The target is the ribosomal protein S18 acetylase RimI from *Salibacterium*, possibly a single domain of it. The site poses a mixed chemical problem. Greasy and aromatic side chains, among them Trp24, Phe40, Met43 and Phe146, want to be buried, while acids such as Asp52, Glu82, Glu120 and Glu143 lie close by and want a partner of opposite charge. A binder has to satisfy both at once. The starting point was a 68-residue minibinder built mainly of helices. Every structure and every binding outcome described here was computed, and none was measured.

Target sequence: MNPVIRKAGTKDIPAIQTVAETSWTQTYETLIPSEVQRKFLDMAYSSAALSDKLASDVFLVAEYEGEPAAFANLHQSGQENELAAIYVHPSCYWMGLGTALMEKVKEEAGNKETIVVYLEVGNDRAERFYRKMGFREISVFTETLFGHTLQTMKMEYYPYHSLQP

Starting binder: DEFEEVRSSPAGKKVLRRLERIFFGPDFSRPPEQMSDAAKKLILEVFDKLPEGEEAFARWLREEARLQ

## Step 1: Lys41Arg

Should the binder carry Lys41Arg, its affinity for the target is predicted to hold steady. The incumbent, here the starting design, stayed in place. Residue 41 is on the binder's third helix, where the lysine only grazed the target's His148, and the arginine did the same. Both side chains are long and positively charged, so the mutation probably changed little that the target could sense.

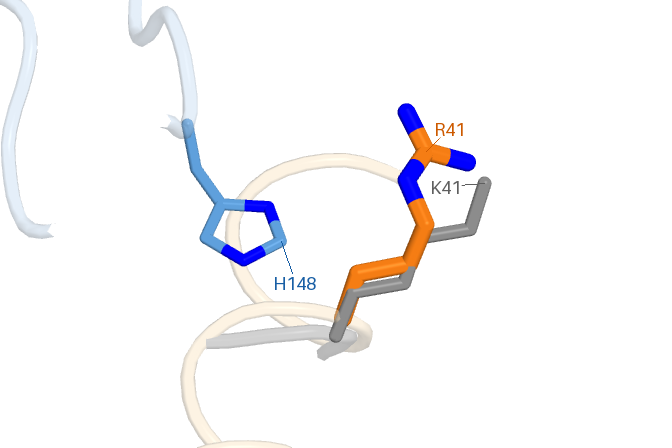
Close-up of Lys41Arg near the target's His148, with the old side chain in gray, the new one in orange and the target's residues in blue. Here and below, any dashes link polar atoms that lie close in one sampled model; only those that persist from model to model count as bonds in the text.

## Step 2: Glu20Ile

With Glu20Ile, the binder is expected to bind just as tightly, so the incumbent was kept. Glu20, on the binder's second helix, made a salt bridge with the target's Lys53. Isoleucine cannot do that, and it lay instead against Phe40 and Ala44 of the target. The likely reading is an even trade, with a charge pair given up for greasy contact.

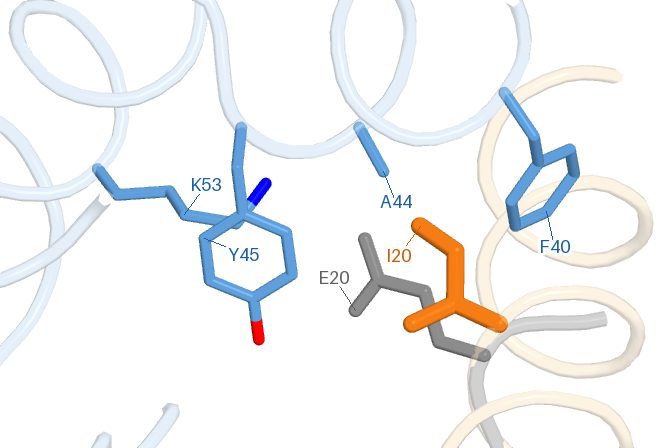
Close-up of Glu20Ile, with the target's Phe40, Ala44, Tyr45 and Lys53.

## Step 3: Ser8Arg

What Ser8Arg produces, where the target is concerned, is tighter predicted binding, and the mutation was carried forward into a new incumbent. Ser8, on the binder's first helix, had no lasting contact with the target. The arginine formed a salt bridge with the target's Asp52, an acid that the binder's Arg7 already engaged. A second positive charge beside that acid plausibly accounts for the gain.

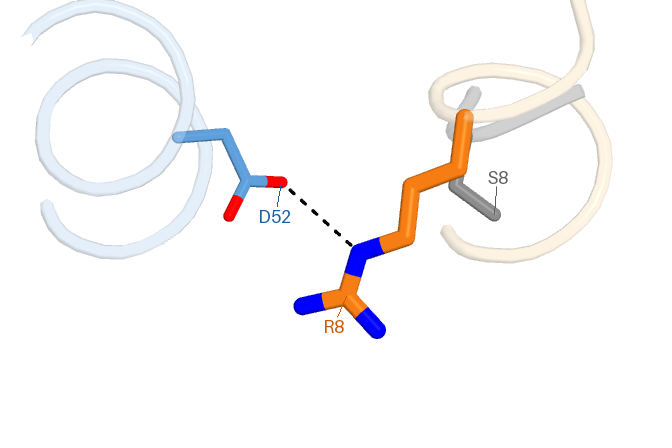
Close-up of Ser8Arg beside the target's Asp52.

## Step 4: Met35Ala

Should the binder carry Met35Ala, its affinity for the target is predicted to hold steady, and the incumbent did not change. Met35 sits in the loop before the third helix, where it rested against the target's Tyr28. Alanine is too short to fill that space and came only marginally near Glu120. The binder's Pro32 took up contact with Tyr28 in the model, which may have covered the loss.

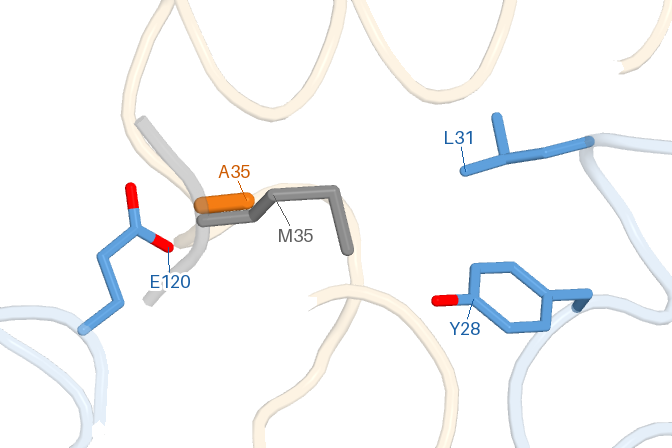
Close-up of Met35Ala, with the target's Tyr28, Leu31 and Glu120.

## Step 5: Phe23His and Arg30Asn

With Phe23His and Arg30Asn together, the binder is expected to bind less tightly, and both were dropped. Phe23, on the second helix, packed against the target's Phe40. Histidine lost that contact, though the backbone hydrogen bond from residue 23 to Tyr28 survived. Arg30, in the following loop, had paired with Glu120 and lain against Asn123; the shorter, uncharged asparagine did neither. Losing the charge pair is a plausible cause, but the two mutations were not separated.

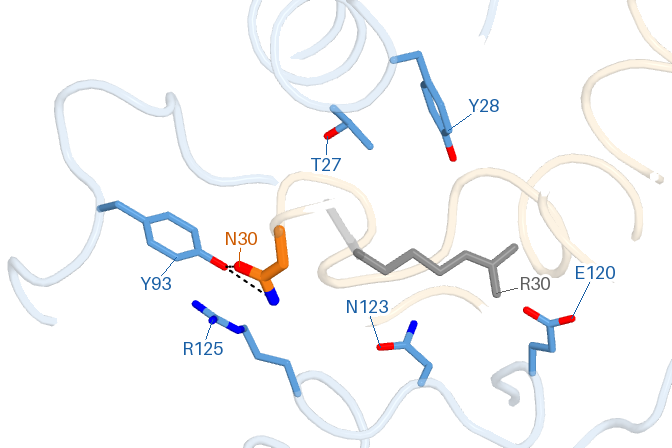
Close-up of Arg30Asn, with the target's Thr27, Tyr28, Tyr93, Glu120, Asn123 and Arg125.

## Step 6: Ile43Thr, Leu50Gln and Phe57Tyr

What Ile43Thr, Leu50Gln and Phe57Tyr produce together, where the target is concerned, is much weaker predicted binding. None was kept. Thr43, on the third helix, still touched the target's Ile32, as isoleucine had. Leu50, near the end of that helix, and Phe57, on the fourth, had both packed against Phe40 and Met43. Their replacements were left only brushing Lys39. Putting polar groups where greasy ones had been buried probably hurt, although the trio cannot be divided into separate shares.

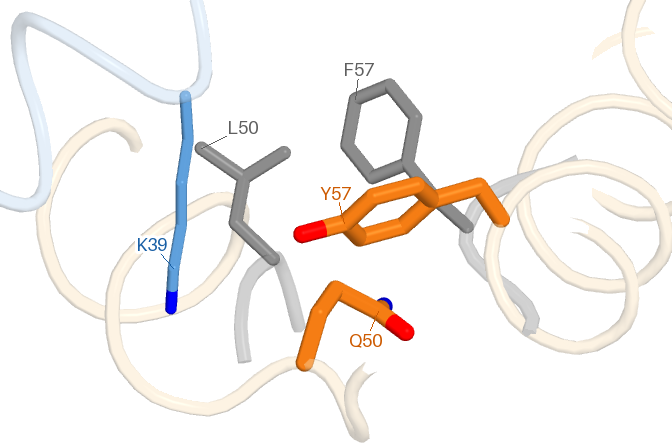
Close-up of Leu50Gln and Phe57Tyr near the target's Lys39, with the old binder laid onto the new pose.

## Step 7: Asp27Glu and Leu42Phe

Should the binder carry Asp27Glu and Leu42Phe, its affinity for the target is predicted to fall, so the incumbent stood. In the loop after the second helix, Asp27 had touched the target's Ala126; glutamate moved to Val88 and gained a backbone hydrogen bond to Tyr93. On the third helix, Phe42 kept leucine's contacts with Leu145, Phe146 and His148 and added Leu150. Neither site explains the drop. Elsewhere, the binder's Phe23 and Phe24 came away from the target's Phe40, which may matter more.

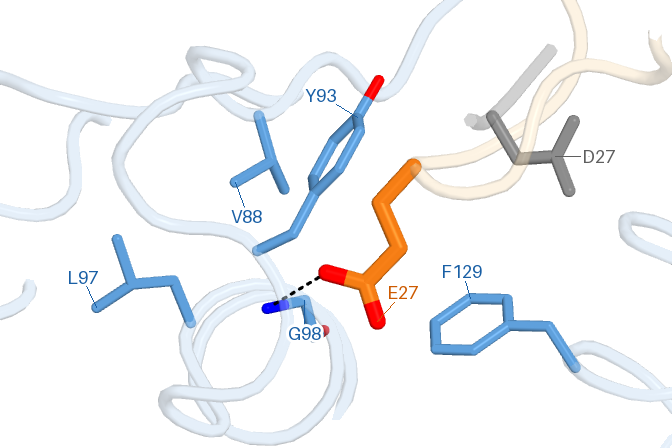
Close-up of Asp27Glu, with the target's Val88, Tyr93, Leu97, Gly98 and Phe129, and the old binder laid onto the new pose.

## Step 8: Arg21Asp, Phe28Ser and Phe57Tyr

With Arg21Asp, Phe28Ser and Phe57Tyr, the binder is expected to bind far less tightly, and all three were discarded. Arg21, on the second helix, had bridged two target acids, Glu82 and Glu143. Aspartate puts a negative charge among them, a likely source of repulsion. In the loop, Ser28 lost the packing of Phe28 on Val88 and Tyr93, while Tyr57 kept Met43 but not Phe40. The charge reversal is the most obvious suspect, but nothing here isolates it.

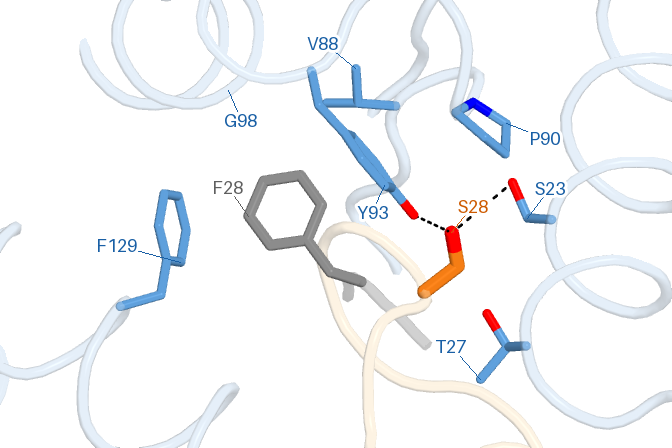
Close-up of Phe28Ser, with the target's Ser23, Thr27, Val88, Pro90, Tyr93, Gly98 and Phe129.

## Step 9: Leu19Asn, Glu45Arg and Glu54Lys

What Leu19Asn, Glu45Arg and Glu54Lys produce, where the target is concerned, is much weaker predicted binding, and the incumbent remained. Leu19, on the second helix, had packed against the target's Leu145 and Phe146. Glu45, on the third, had a hydrogen bond to His148, and Glu54, on the fourth, sat at the edge of Met43. The variant could not be placed reliably on the target, so its new contacts cannot be read. Polar asparagine in leucine's greasy setting is one possible reason.

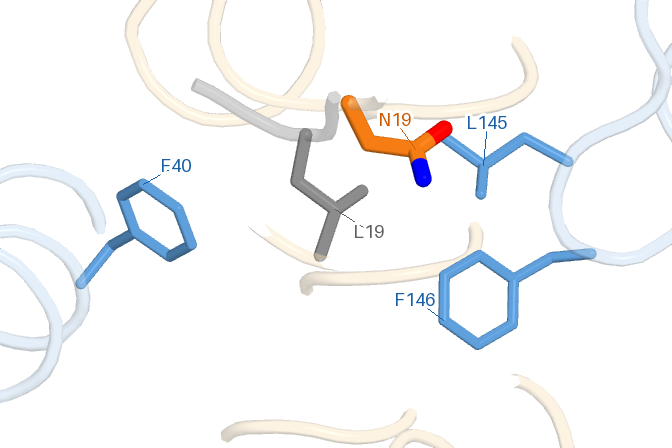
Close-up of Leu19Asn, with the target's Phe40, Leu145 and Phe146, and the variant laid onto the earlier design's pose.

## Step 10: Phe3Val, Phe24Trp and Glu64Asp

Should the binder carry Phe3Val, Phe24Trp and Glu64Asp, its affinity for the target is predicted to hold steady; none was adopted. On the first helix, the smaller Val3 had only slight contact with Met43. On the second, the binder's Phe24 had packed against the target's Trp24, Phe40 and Tyr87, whereas its replacement tryptophan met Asn123 and made a backbone hydrogen bond to Tyr28. Asp64, on the fourth helix, kept glutamate's contacts with Leu145 and Phe146. The whole binder shifted, so gains and losses may have cancelled.

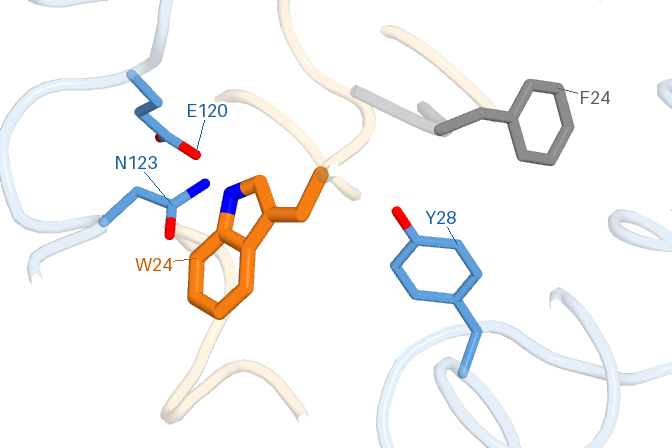
Close-up of Phe24Trp, with the target's Tyr28, Glu120 and Asn123, and the old binder laid onto the new pose.

## Step 11: Leu61Asp

With Leu61Asp, the binder is expected to bind less tightly, and the mutation went no further. Leu61, on the fourth helix, had only a marginal contact with the target's Phe146, and aspartate had none that lasted. The binder's Val15 and Leu19 also lost their packing on Phe146. A charged group suits such greasy surroundings poorly, which probably contributed.

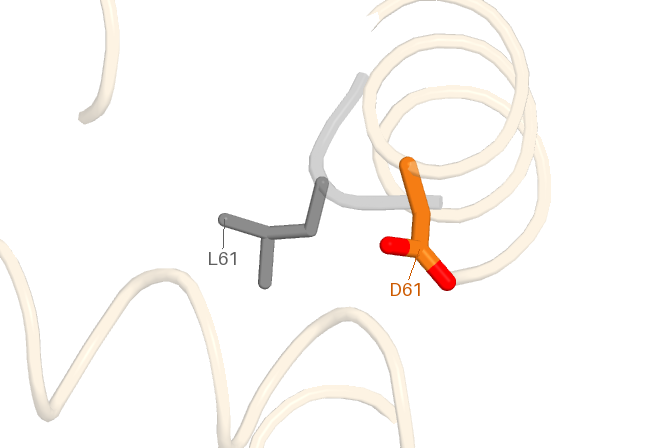
Close-up of Leu61Asp, with the old binder laid onto the new pose and no target residue near enough to be drawn.

## Step 12: Pro51Glu

What Pro51Glu produces, where the target is concerned, is tighter predicted binding, and it joined Ser8Arg in the new incumbent. Pro51, at the end of the third helix, was just within reach of the target's Lys39. Glutamate showed no steady contact in this model, so the contacts do not explain the gain. A negative charge in the neighborhood of a lysine could still help.

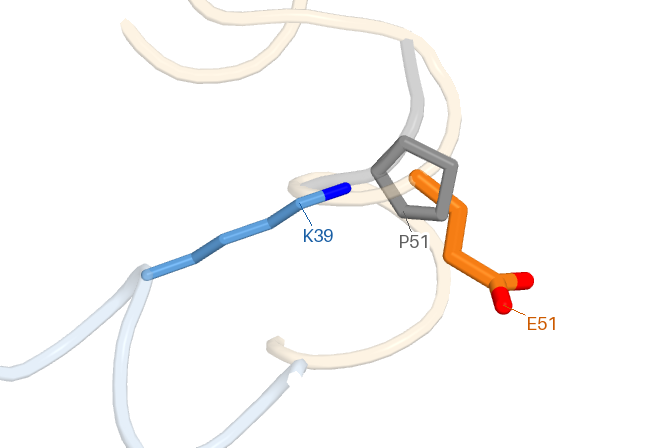
Close-up of Pro51Glu near the target's Lys39.

## Step 13: Lys41Arg, on the new incumbent

Should the binder carry Lys41Arg in this background, its affinity for the target is predicted to hold steady, and lysine was retained. As in the first step, either side chain only skimmed His148. A few loop contacts appeared elsewhere without altering the outcome. Keeping the charge seems to have kept the behavior.

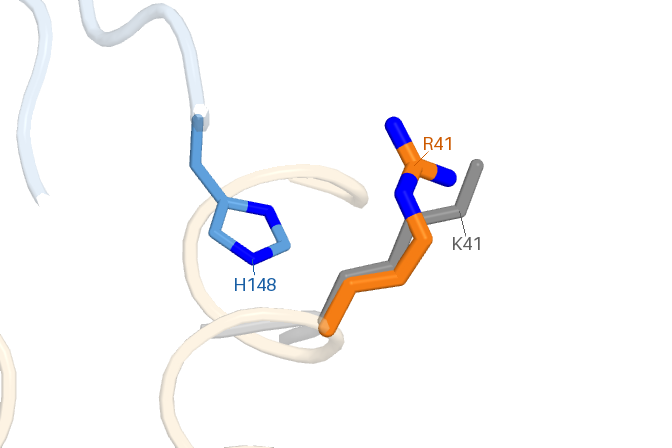
Close-up of Lys41Arg near the target's His148.

## Step 14: Phe23Leu and Phe28Gly

With Phe23Leu and Phe28Gly, the binder is expected to bind more tightly, and both were carried forward. Leu23 still packed on the target's Phe40 but gave up Trp24 and the backbone hydrogen bond to Tyr28. In the incumbent's model, Phe28 had no lasting contact to lose, and Gly28 sat loosely among Ser23, Trp24, Thr27, Tyr28 and Tyr87. The binder's Glu20 gained hydrogen bonds to Tyr45 and Tyr87, which may have helped. The pair's shares are unknown.

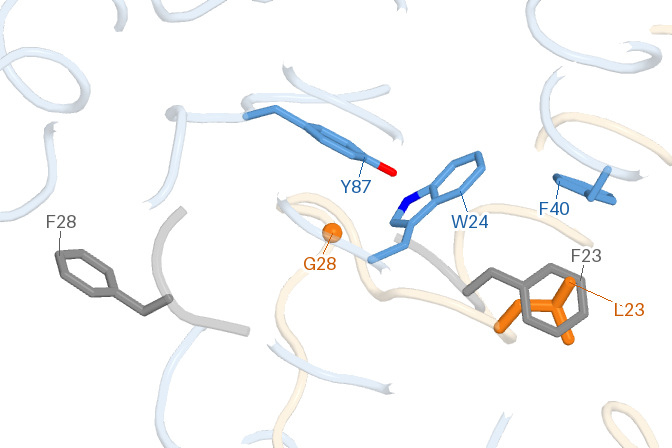
Close-up of Phe28Gly and Phe23Leu, with the target's Trp24, Phe40 and Tyr87, and the old binder laid onto the new pose.

## Step 15: Pro26Thr, Ala38Pro and Ile43Thr

What Pro26Thr, Ala38Pro and Ile43Thr produce, where the target is concerned, is tighter predicted binding, and all three entered the incumbent. Thr26, in the loop, kept the backbone pairing with Ile86 and the packing on Val117, and added a hydrogen bond to Tyr130. Pro38, starting the third helix, moved from Leu150 to Thr149. Thr43 again held on to Ile32. The new hydrogen bond is a reasonable explanation, though not an isolated one.

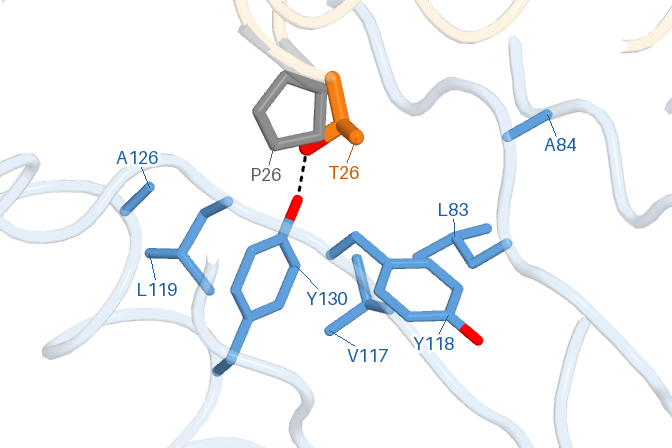
Close-up of Pro26Thr, with the target's Leu83, Ala84, Val117, Tyr118, Leu119, Ala126 and Tyr130.

## Step 16: Arg7Ala, Gly28Phe and Pro38Ala

Should the binder carry Arg7Ala, Gly28Phe and Pro38Ala, its affinity for the target is predicted to fall, so all three were rejected. Ala7 lost both the salt bridge to Asp52 and the packing on Ala49. Phe28, a return to the original residue, packed on Tyr87, while Ala38, also a return, only skirted His148, Thr149 and Leu150. The missing positive charge at residue 7 is a likely contributor, but the mutations came as a set.

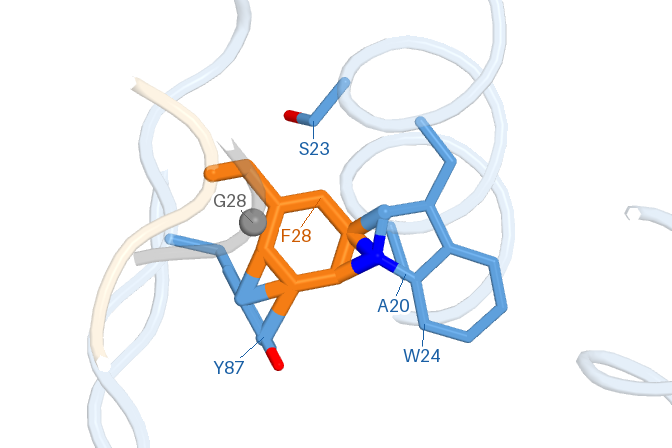
Close-up of Gly28Phe, with the target's Ala20, Ser23, Trp24 and Tyr87.

## Step 17: Glu45Ala

With Glu45Ala, the binder is expected to bind just as tightly, and the incumbent was left as it was. Glu45 had a hydrogen bond to the target's His148; alanine kept only a faint contact there. That bond probably contributes little to the predicted affinity.

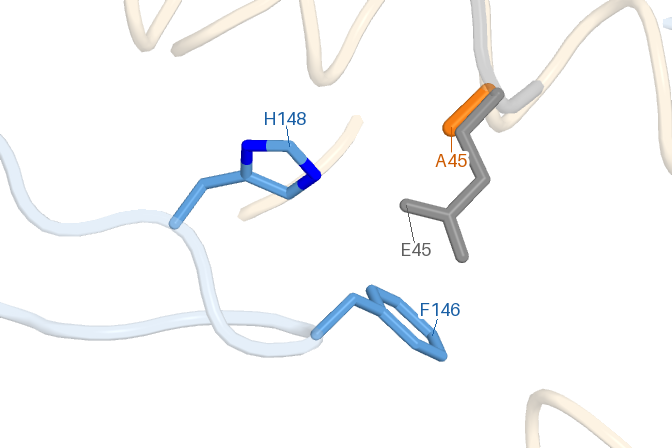
Close-up of Glu45Ala, with the target's Phe146 and His148.

## The best design and what the target wants

The best design was the incumbent from step 15, carrying Ser8Arg, Phe23Leu, Pro26Thr, Phe28Gly, Ala38Pro, Ile43Thr and Pro51Glu. Its predicted binding is far stronger than the starting binder's.

Final binder: DEFEEVRRSPAGKKVLRRLERILFGTDGSRPPEQMSDPAKKLTLEVFDKLEEGEEAFARWLREEARLQ

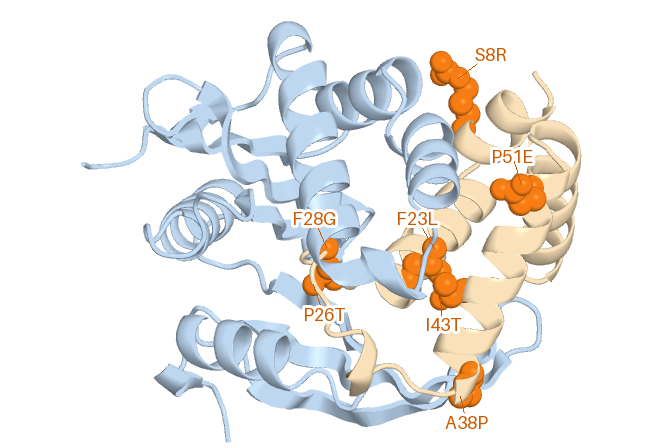
The whole final complex, with the target in pale blue, the binder in pale orange and the side chains that differ from the start as orange spheres.

The predictions favor a greasy core ringed by matched charges. Leu50 and Phe57 serve Phe40 and Met43, while Leu19 and Leu42 cover Leu145 and Phe146. Polar replacements at 19, 50 and 57 appeared only in combinations that fared much worse, so they look risky rather than proven harmful. The clearest warning is aspartate at 61, which was tested alone.

Around that core, the target's acids call for positive side chains. Arginine at 8, facing Asp52, helped by itself; arginines at 7, 21 and 30 make similar pairings, and their losses came only in weaker combinations. Glutamate at 51 also helped alone, and in the final model it pairs with Lys39. Threonine at 26 and glycine at 28 belong to favorable sets, without individual proof.

Other positions look forgiving: 41 accepted lysine or arginine, 45 glutamate or alanine, and, in the early background, 20 accepted glutamate or isoleucine and 35 methionine or alanine. The predictions favor spending changes on unpaired charges at the rim, and avoiding acids beside the target's acids or charge within the greasy core.